# Side-chain swaps in a nanobody against a DUF4426 protein

The target is a DUF4426 domain-containing protein.

Target sequence: MRRFTAFVLGLCLSLPVLAEQVQRFGDLDVHYNVFNSSFLQPNVASAVGLVRSKAQGVINVVPMEKGKPVEAAVTGSAKDLTGKVIPLEFRRVSEEGAIYNLAQFPISQRETLVFTIKVEAKGEPAQTFSFNKEIFPDE

Starting nanobody, numbered sequentially along the chain: EVQLVESGGGLVQPGGSLTLSCAASGFTSSIFQGAWYRQAPGKKRELVAFIIGYLVIYYMDSVKGRFTISRDNAKNSVYLQMNSLRAEDTAVYYCAASDLTSGGLSWGQGTLVTVSS

Predicted starting complex, target first:
């Protein structure tokens, strides 16, 4: 019987985990992160007009071409497992040799969201990818 | 080959201070993400602090106001300034980092911090 072992392992997964993700399209690498908006530095949130709140998440998308930051149109949505769509409004900020594309989305409960992201650098075909992310509100 | 080397661990009295350094080599661009984890004997590895570019700084609750994470892009290094150290801060501290050209986090081998009177 392994019922207690599985339950204990599930509880251990509630801790924050820093993970970098990258999606590769030939010479285009798209780095992305999802984190709670309360982790944004106050001056950054103010500069891009985002809200720091435990009930808000942020997705960051950083397009790179041949190892260098590239300006690209970034659009996308998040979808819960019932099919409810949350459109993402990306805002751009450039700092220290990186171009960050940030969008904010609400967190009301622990849930898995499916993110679909489209990246289009000037003169290049648009590239689209999807990924899943389990989201935790902080009580 | 990407390598992370921690330094600055040691023995310190309660209330004392240490600065941990994490020097990266083999990255082709500046460190984009940096983190410090720690593991005390018999405990799980836990996240202490992380930094993402210019955007994000995070601290676990028990270290807020005592620890400061920073990075130096010119030296490809991540730092953890630890002040007002307590016995419960005793652990092996691990650096993790990535740049914008890598496919994931690289990890150091750890540096021991011992806080005892």
């Amino acid at each position: 019987m392994r019922r207690f072992t599985a339950f204990v392992l599930g509880l251990c997964l509630s801790l924050p985990v820093l993970a970098e993700q990258v999606q590769r399209f030939g010479d285009l690498d798209v780095h992305y992160n999802v984190f709670n908006s309360s982790f944004l530095q106050p001056n950054v949130a103010s500069a891009v007009g985002l809200v720091r709140s435990k009930a808000q998440g942020v997705i960051n998308v950083v397009p790179m071409e041949k190892g260098k930051p590239v300006e690209a149109a970034v659009t996308g949505s998040a979808k819960d497992l019932t099919g409810k769509v949350i459109p993402l409004e990306f805002r751009r900020v450039s700092e220290e040799g990186a171009i960050y594309n940030l969008a904010q989305f609400p967190i009301s409960q622990r849930e898995t969201l499916v993110f679909t992201i489209k990246v289009e650098a000037k003169g290049e075909p648009a590239q689209t990818f999807s990924f899943n992310k389990e989201i935790f509100p902080d009580e | 080959e990407v390598q992370l080397v921690e330094s600055g661990g040691g023995l310190v009295q309660p209330g004392g201070s240490l600065t941990l350094s994490c020097a990266a080599s083999g990255f082709t661009s500046s460190i984009f993400q940096g983190a410090w984890y720690r593991q005390a004997p018999g405990k799980k590895r836990e996240l202490v602090a992380f930094i993402i570019g210019y955007l994000v700084i995070y601290y676990m609750d028990s270290v807020k106001g005592r620890f400061t994470i920073s990075r130096d892009n010119a030296k490809n290094s991540v730092y953890l300034q630890m002040n007002s150290l307590r016995a419960e801060d005793t652990a092996v501290y691990y650096c993790a980092a990535s740049d914008l050209t890598s496919g994931g986090l690289s990890w150091g081998q750890g540096t021991l911090v011992t806080v005892s009177s």

All structures and effects described here come from computation, not from experiment.

## 1. V56→L/S102→R

The starting nanobody is the first template, the design to beat, and swapping V56→L/S102→R into it is predicted to be strongly deleterious. In the template, V56 of CDR2 rests against target F35 and F39, while S102 of CDR3 only grazes target E20, V22, R24 and H31. The variant cannot be placed reliably, so its contacts are unknown. Leucine may crowd the phenylalanines, or arginine may be repelled by target R24.

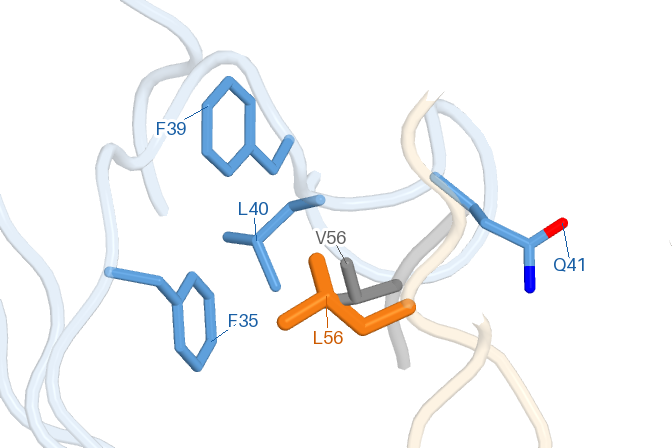
V56→L overlaid on the template's pose, with the old side chain gray, the new one orange, and target F35, F39, L40 and Q41 blue. Here and below, any dashes link polar atoms that lie close in one sampled model; the text follows the consensus of the predictions, so the two can differ.

## 2. F32→W

The single swap F32→W in CDR1 is predicted to impair binding severely. The template's phenylalanine lies against target Y100, and with tryptophan no dependable model of the complex emerges. Both residues are aromatic, which suggests that the larger double ring does not fit the available space.

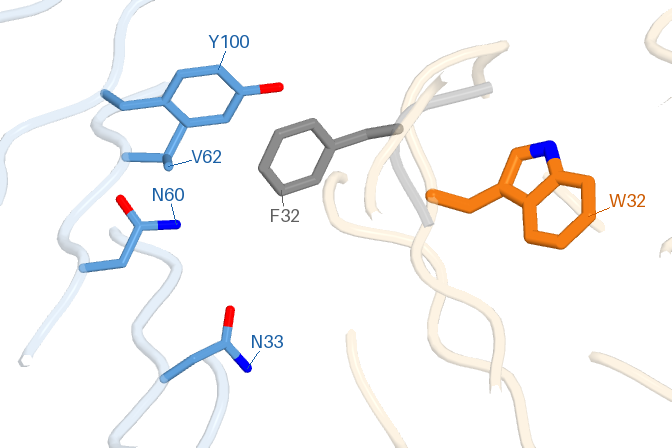
F32→W beside target N33, N60, V62 and Y100.

## 3. L55→F/L100→V

Combining L55→F/L100→V gives a predicted loss. Binder L55 in CDR2 shares a backbone hydrogen bond with target Q41 and touches N60, Y100 and L102. Binder L100 in CDR3 makes a backbone hydrogen bond to target H31 and nestles among H31, V62 and M64. The variant's placement is uncertain, but a rigid ring or a shorter valine could spoil the fit despite being hydrophobic.

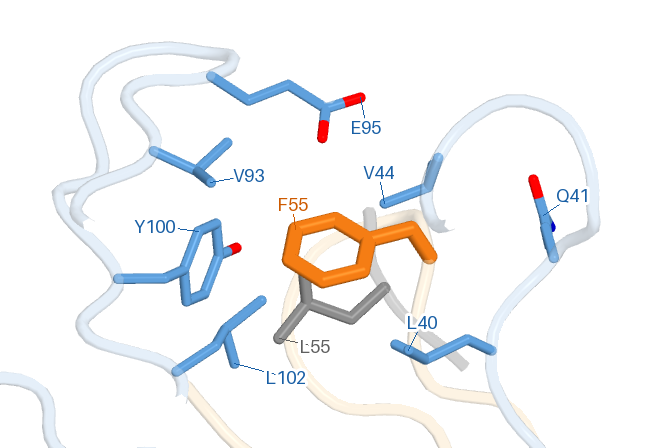
L55→F among target Q41, V44, Y100 and L102.

## 4. V56→M/L100→M

V56→M/L100→M is expected to reduce affinity. The swaps replace branched side chains at two hydrophobic patches, target F35 and F39 for binder position 56 and target V62 and M64 for position 100. No trustworthy pose shows what the methionines do. Their longer, flexible chains may fit less snugly or cost more entropy to hold still.

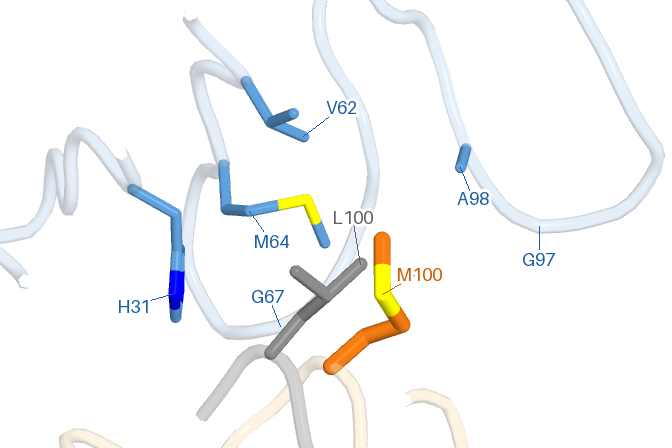
L100→M near target H31, V62 and M64.

## 5. F50→L/G53→Q

A large predicted loss follows from F50→L/G53→Q, both in CDR2. The template's F50 contacts target L18 and F39, and its G53 just brushes target Y100. The variant finds no convincing position on the target. Leucine may cover less of the hydrophobic surface, while glutamine adds a side chain where there may be room for none.

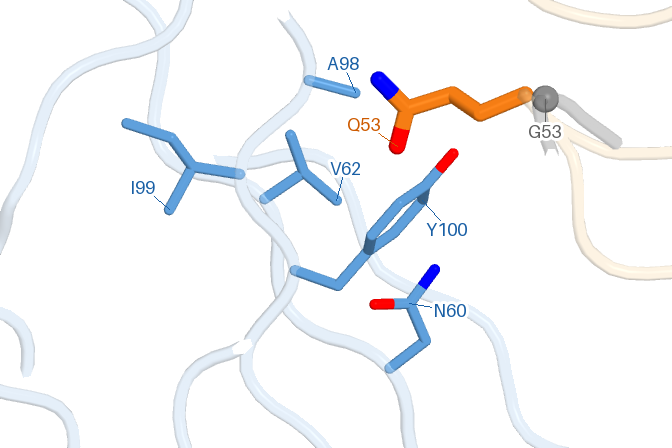
G53→Q with target N60, V62, A98 and Y100.

## 6. V56→L/L100→K

The pair V56→L/L100→K is predicted to be highly damaging. Leucine again adds bulk where valine meets target F35 and F39, and lysine brings a charge to the position facing target H31, V62 and M64. Burying a charge against nonpolar residues is usually costly, though without a reliable structure this remains an inference.

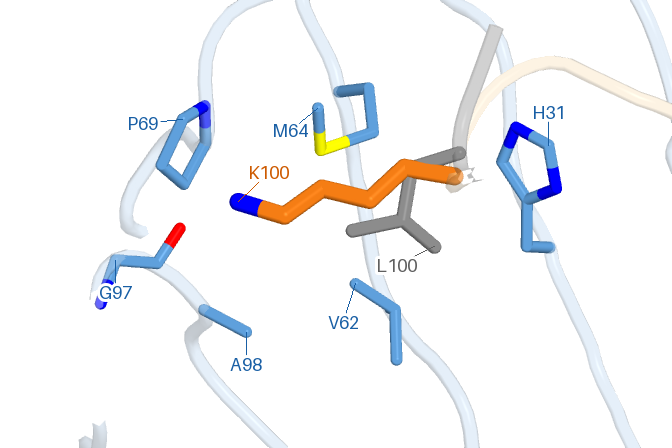
L100→K superimposed on the template's pose, near target H31, V62 and M64.

## 7. Q33→R/G53→Y

With Q33→R/G53→Y, affinity is expected to fall sharply. Binder Q33 in CDR1 sits against target L18 and E20, so arginine might seem a good partner for the glutamate, but the variant is too uncertainly placed to show any salt bridge. As in round 5, the binder also gives up its glycine near target Y100, and crowding there is a possible cause.

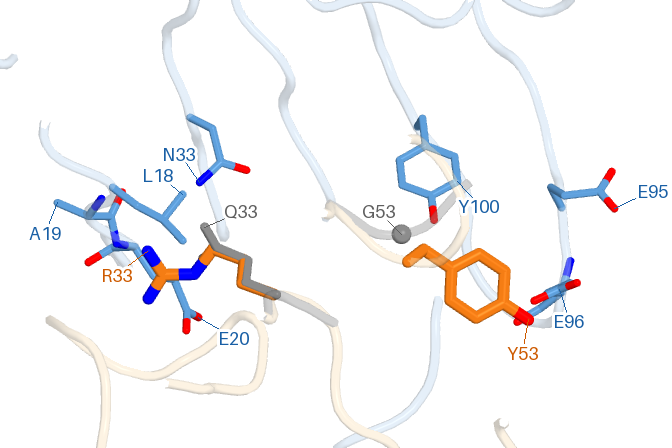
Q33→R/G53→Y laid over the template's pose, with target L18, E20, N33 and Y100.

## 8. V56→L/S102→M

V56→L/S102→M is predicted to impair binding greatly. No credible pose is available to compare with the template, where S102 makes only faint contact around target R24. Methionine is uncharged, so the repulsion suggested in round 1 cannot apply here. The recurring leucine beside target F35 and F39 is a reasonable suspect, although it has not been tested alone.

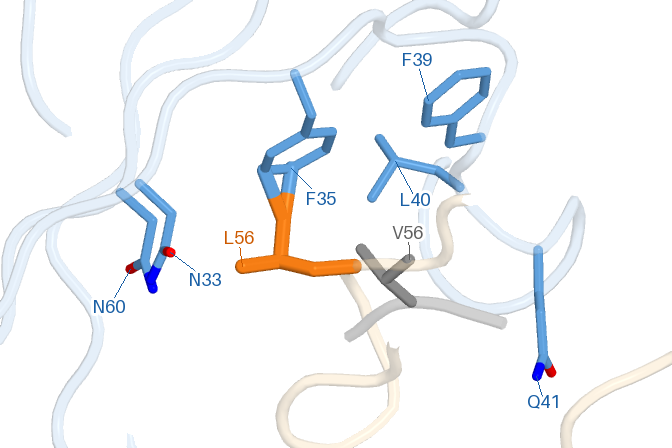
V56→L next to target N33, F35, F39 and Q41.

## 9. V56→A/T101→S

V56→A/T101→S is predicted to be strongly beneficial, and this variant becomes the template. Alanine keeps the contacts with target F35 and F39. In CDR3, S101 skims target R24, H31 and G67 as threonine does, and now D29 as well. Elsewhere, binder Q33 gains a hydrogen bond to target N33 and binder I52 settles against target N33 and F35, while binder Y54 loses its backbone hydrogen bond to target Q41.

A smaller residue at 56 plausibly lets CDR2 sit closer, which would fit the losses with leucine and methionine. The swaps arrive together, however, so neither can take sole credit.

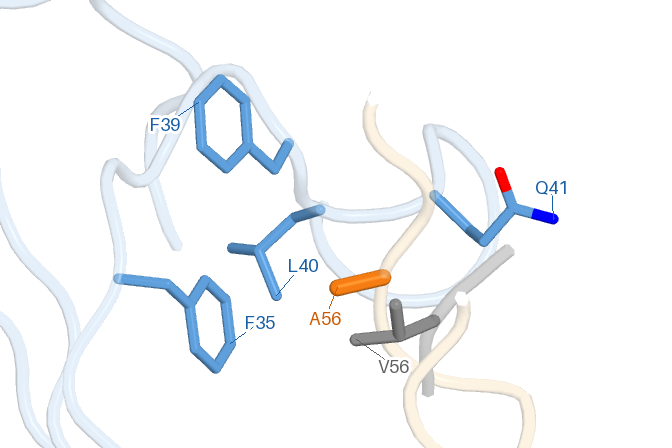
V56→A facing target F35, F39, L40 and Q41.

## 10. L105→F

On the new template, L105→F in CDR3 is predicted to be neutral. Leucine touches target L18, whereas phenylalanine leans on target E20. Trading one contact for another seems to bring no net advantage, and the template keeps L105.

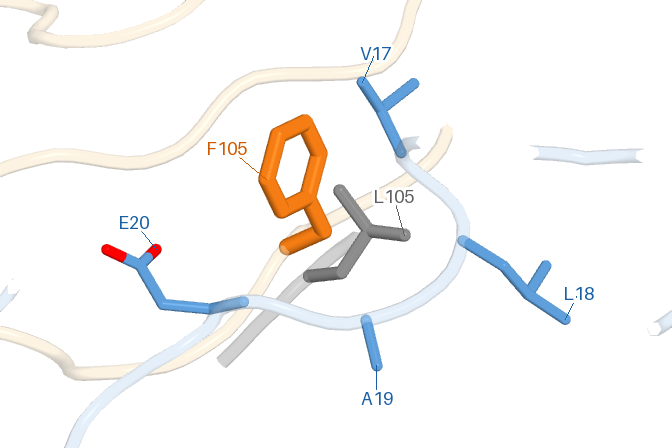
L105→F alongside target V17, L18, A19 and E20.

## 11. Y54→F

Y54→F in CDR2 is expected to enhance affinity, and it is carried into the template. Either ring lies against target V44, V93, E95 and Y100, so the contacts alone do not explain the gain. The swap removes only a hydroxyl group, which may be costly to strip of water in this partly hydrophobic site.

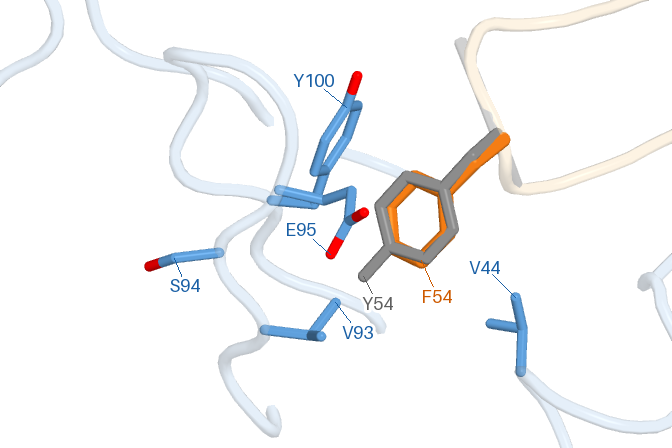
Y54→F amid target V44, V93, E95 and Y100.

## 12. L55→G

The swap L55→G is predicted to be very damaging. In the template, leucine fits against target Y100 and L102 and forms a main-chain hydrogen bond with Q41. Glycine loses these interactions and only brushes target F39, Q41 and V44. Binder F54 picks up target L40 and L102 but leaves E95, and binder Y37 parts from target L15. The new contacts apparently cannot replace the leucine, and glycine may also loosen the loop.

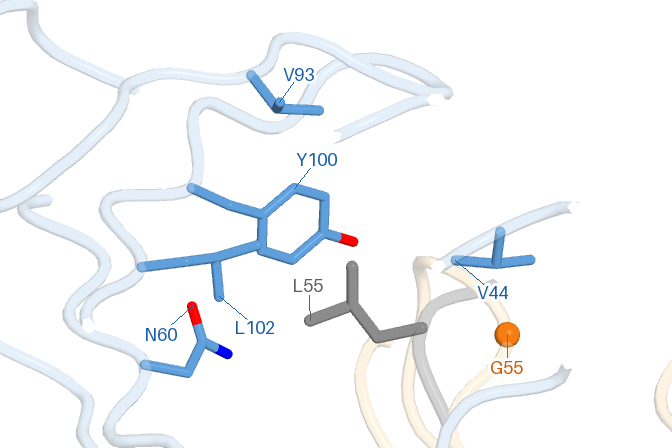
L55→G with target V44, N60, Y100 and L102.

## 13. L55→Q

At the same position, L55→Q brings a large predicted loss. The variant cannot be modelled with confidence, so the fate of the backbone bond to target Q41 is unknown. Glutamine is close to leucine in size but polar, suggesting that the surface formed by target Y100 and L102 needs a hydrophobic partner.

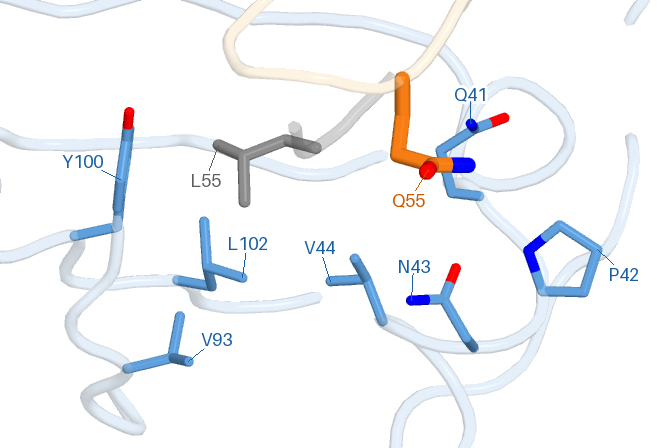
L55→Q overlaid on the template's pose, near target Q41, V44, Y100 and L102.

## 14. Y58→H/L100→P

Y58→H/L100→P is predicted to be deleterious. Histidine in CDR2 retains the tyrosine's contact with target F39, but the nanobody shifts. Proline leaves target V62 and M64 to lie against V22 and H31, and the backbone hydrogen bond moves from target H31 to R24. Binder S98 loses its hydrogen bond to target E20, while binder S29 gains one to the backbone of target G67. The disturbance around CDR3 points toward proline, though histidine may contribute.

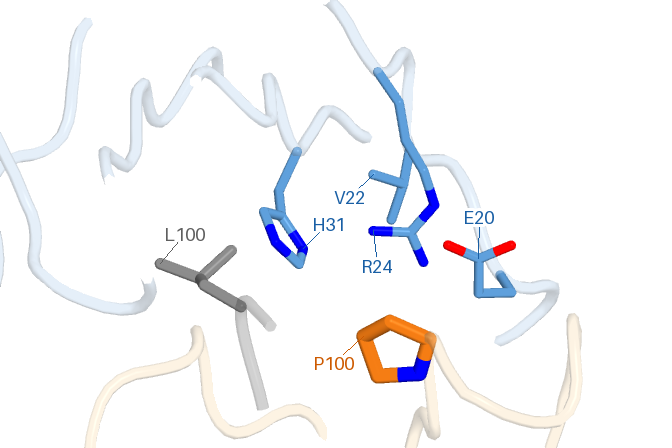
L100→P with the template laid onto the variant's pose, beside target E20, V22, R24 and H31.

## 15. Q33→K/A56→Y

Q33→K/A56→Y is expected to reduce affinity drastically. The template's Q33 touches target L18 and hydrogen-bonds to target N33, and its A56 tucks against target F35 and F39. The variant has no well-defined pose. Lysine may fail to reproduce the amide's hydrogen bond, and tyrosine may be far too large for the space alanine occupies.

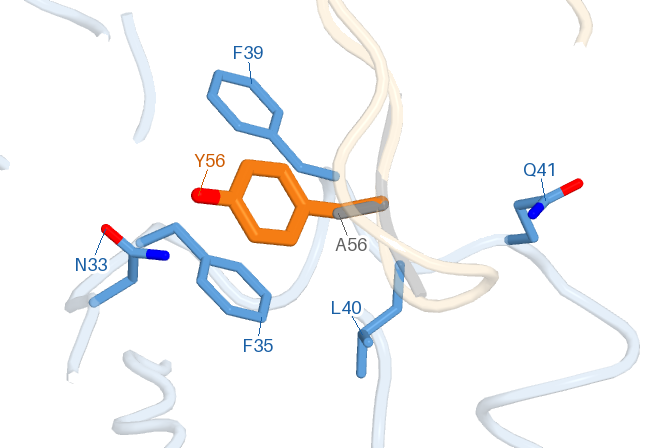
A56→Y near target N33, F35, F39 and Q41.

## The best design and what the target wants

The best design of the series is the template from round 11, carrying Y54→F/V56→A/T101→S. It is predicted to bind far better than the starting nanobody, and its interface is modelled with moderate confidence.

Final sequence: EVQLVESGGGLVQPGGSLTLSCAASGFTSSIFQGAWYRQAPGKKRELVAFIIGFLAIYYMDSVKGRFTISRDNAKNSVYLQMNSLRAEDTAVYYCAASDLSSGGLSWGQGTLVTVSS

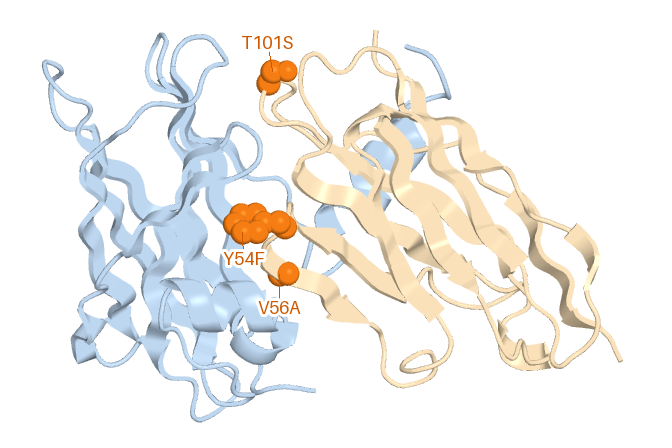
The whole final complex, with the target pale blue, the binder pale orange and the side chains changed by Y54→F/V56→A/T101→S as orange spheres.

The predictions favor a closely fitted, hydrophobic CDR2. Binder F50, I52, A56 and Y58 cover the patch around target F35 and F39, while the backbones of binder L55 and I57 pair with those of target Q41 and F39. Single swaps give the clearest guidance: phenylalanine over tyrosine at binder position 54, leucine over glycine or glutamine at 55, and, in CDR1, phenylalanine over tryptophan at 32. Each of these positions contacts target Y100.

On the less direct evidence of paired swaps, the predictions favor a small residue at binder position 56, glycine at 53, glutamine at 33 to hydrogen-bond with target N33, and leucine at 100 against target H31, V62 and M64. Binder position 105 accepts leucine or phenylalanine. The model also shows binder S98 bonding to target E20 and framework residues Y37, L47, W107 and Q109 meeting the target's N-terminal stretch, though no round varies these.

The changes to avoid, by these predictions, are added bulk at binder positions 32, 53 and 56, a polar or missing side chain at 55, and replacement of the leucine at 100.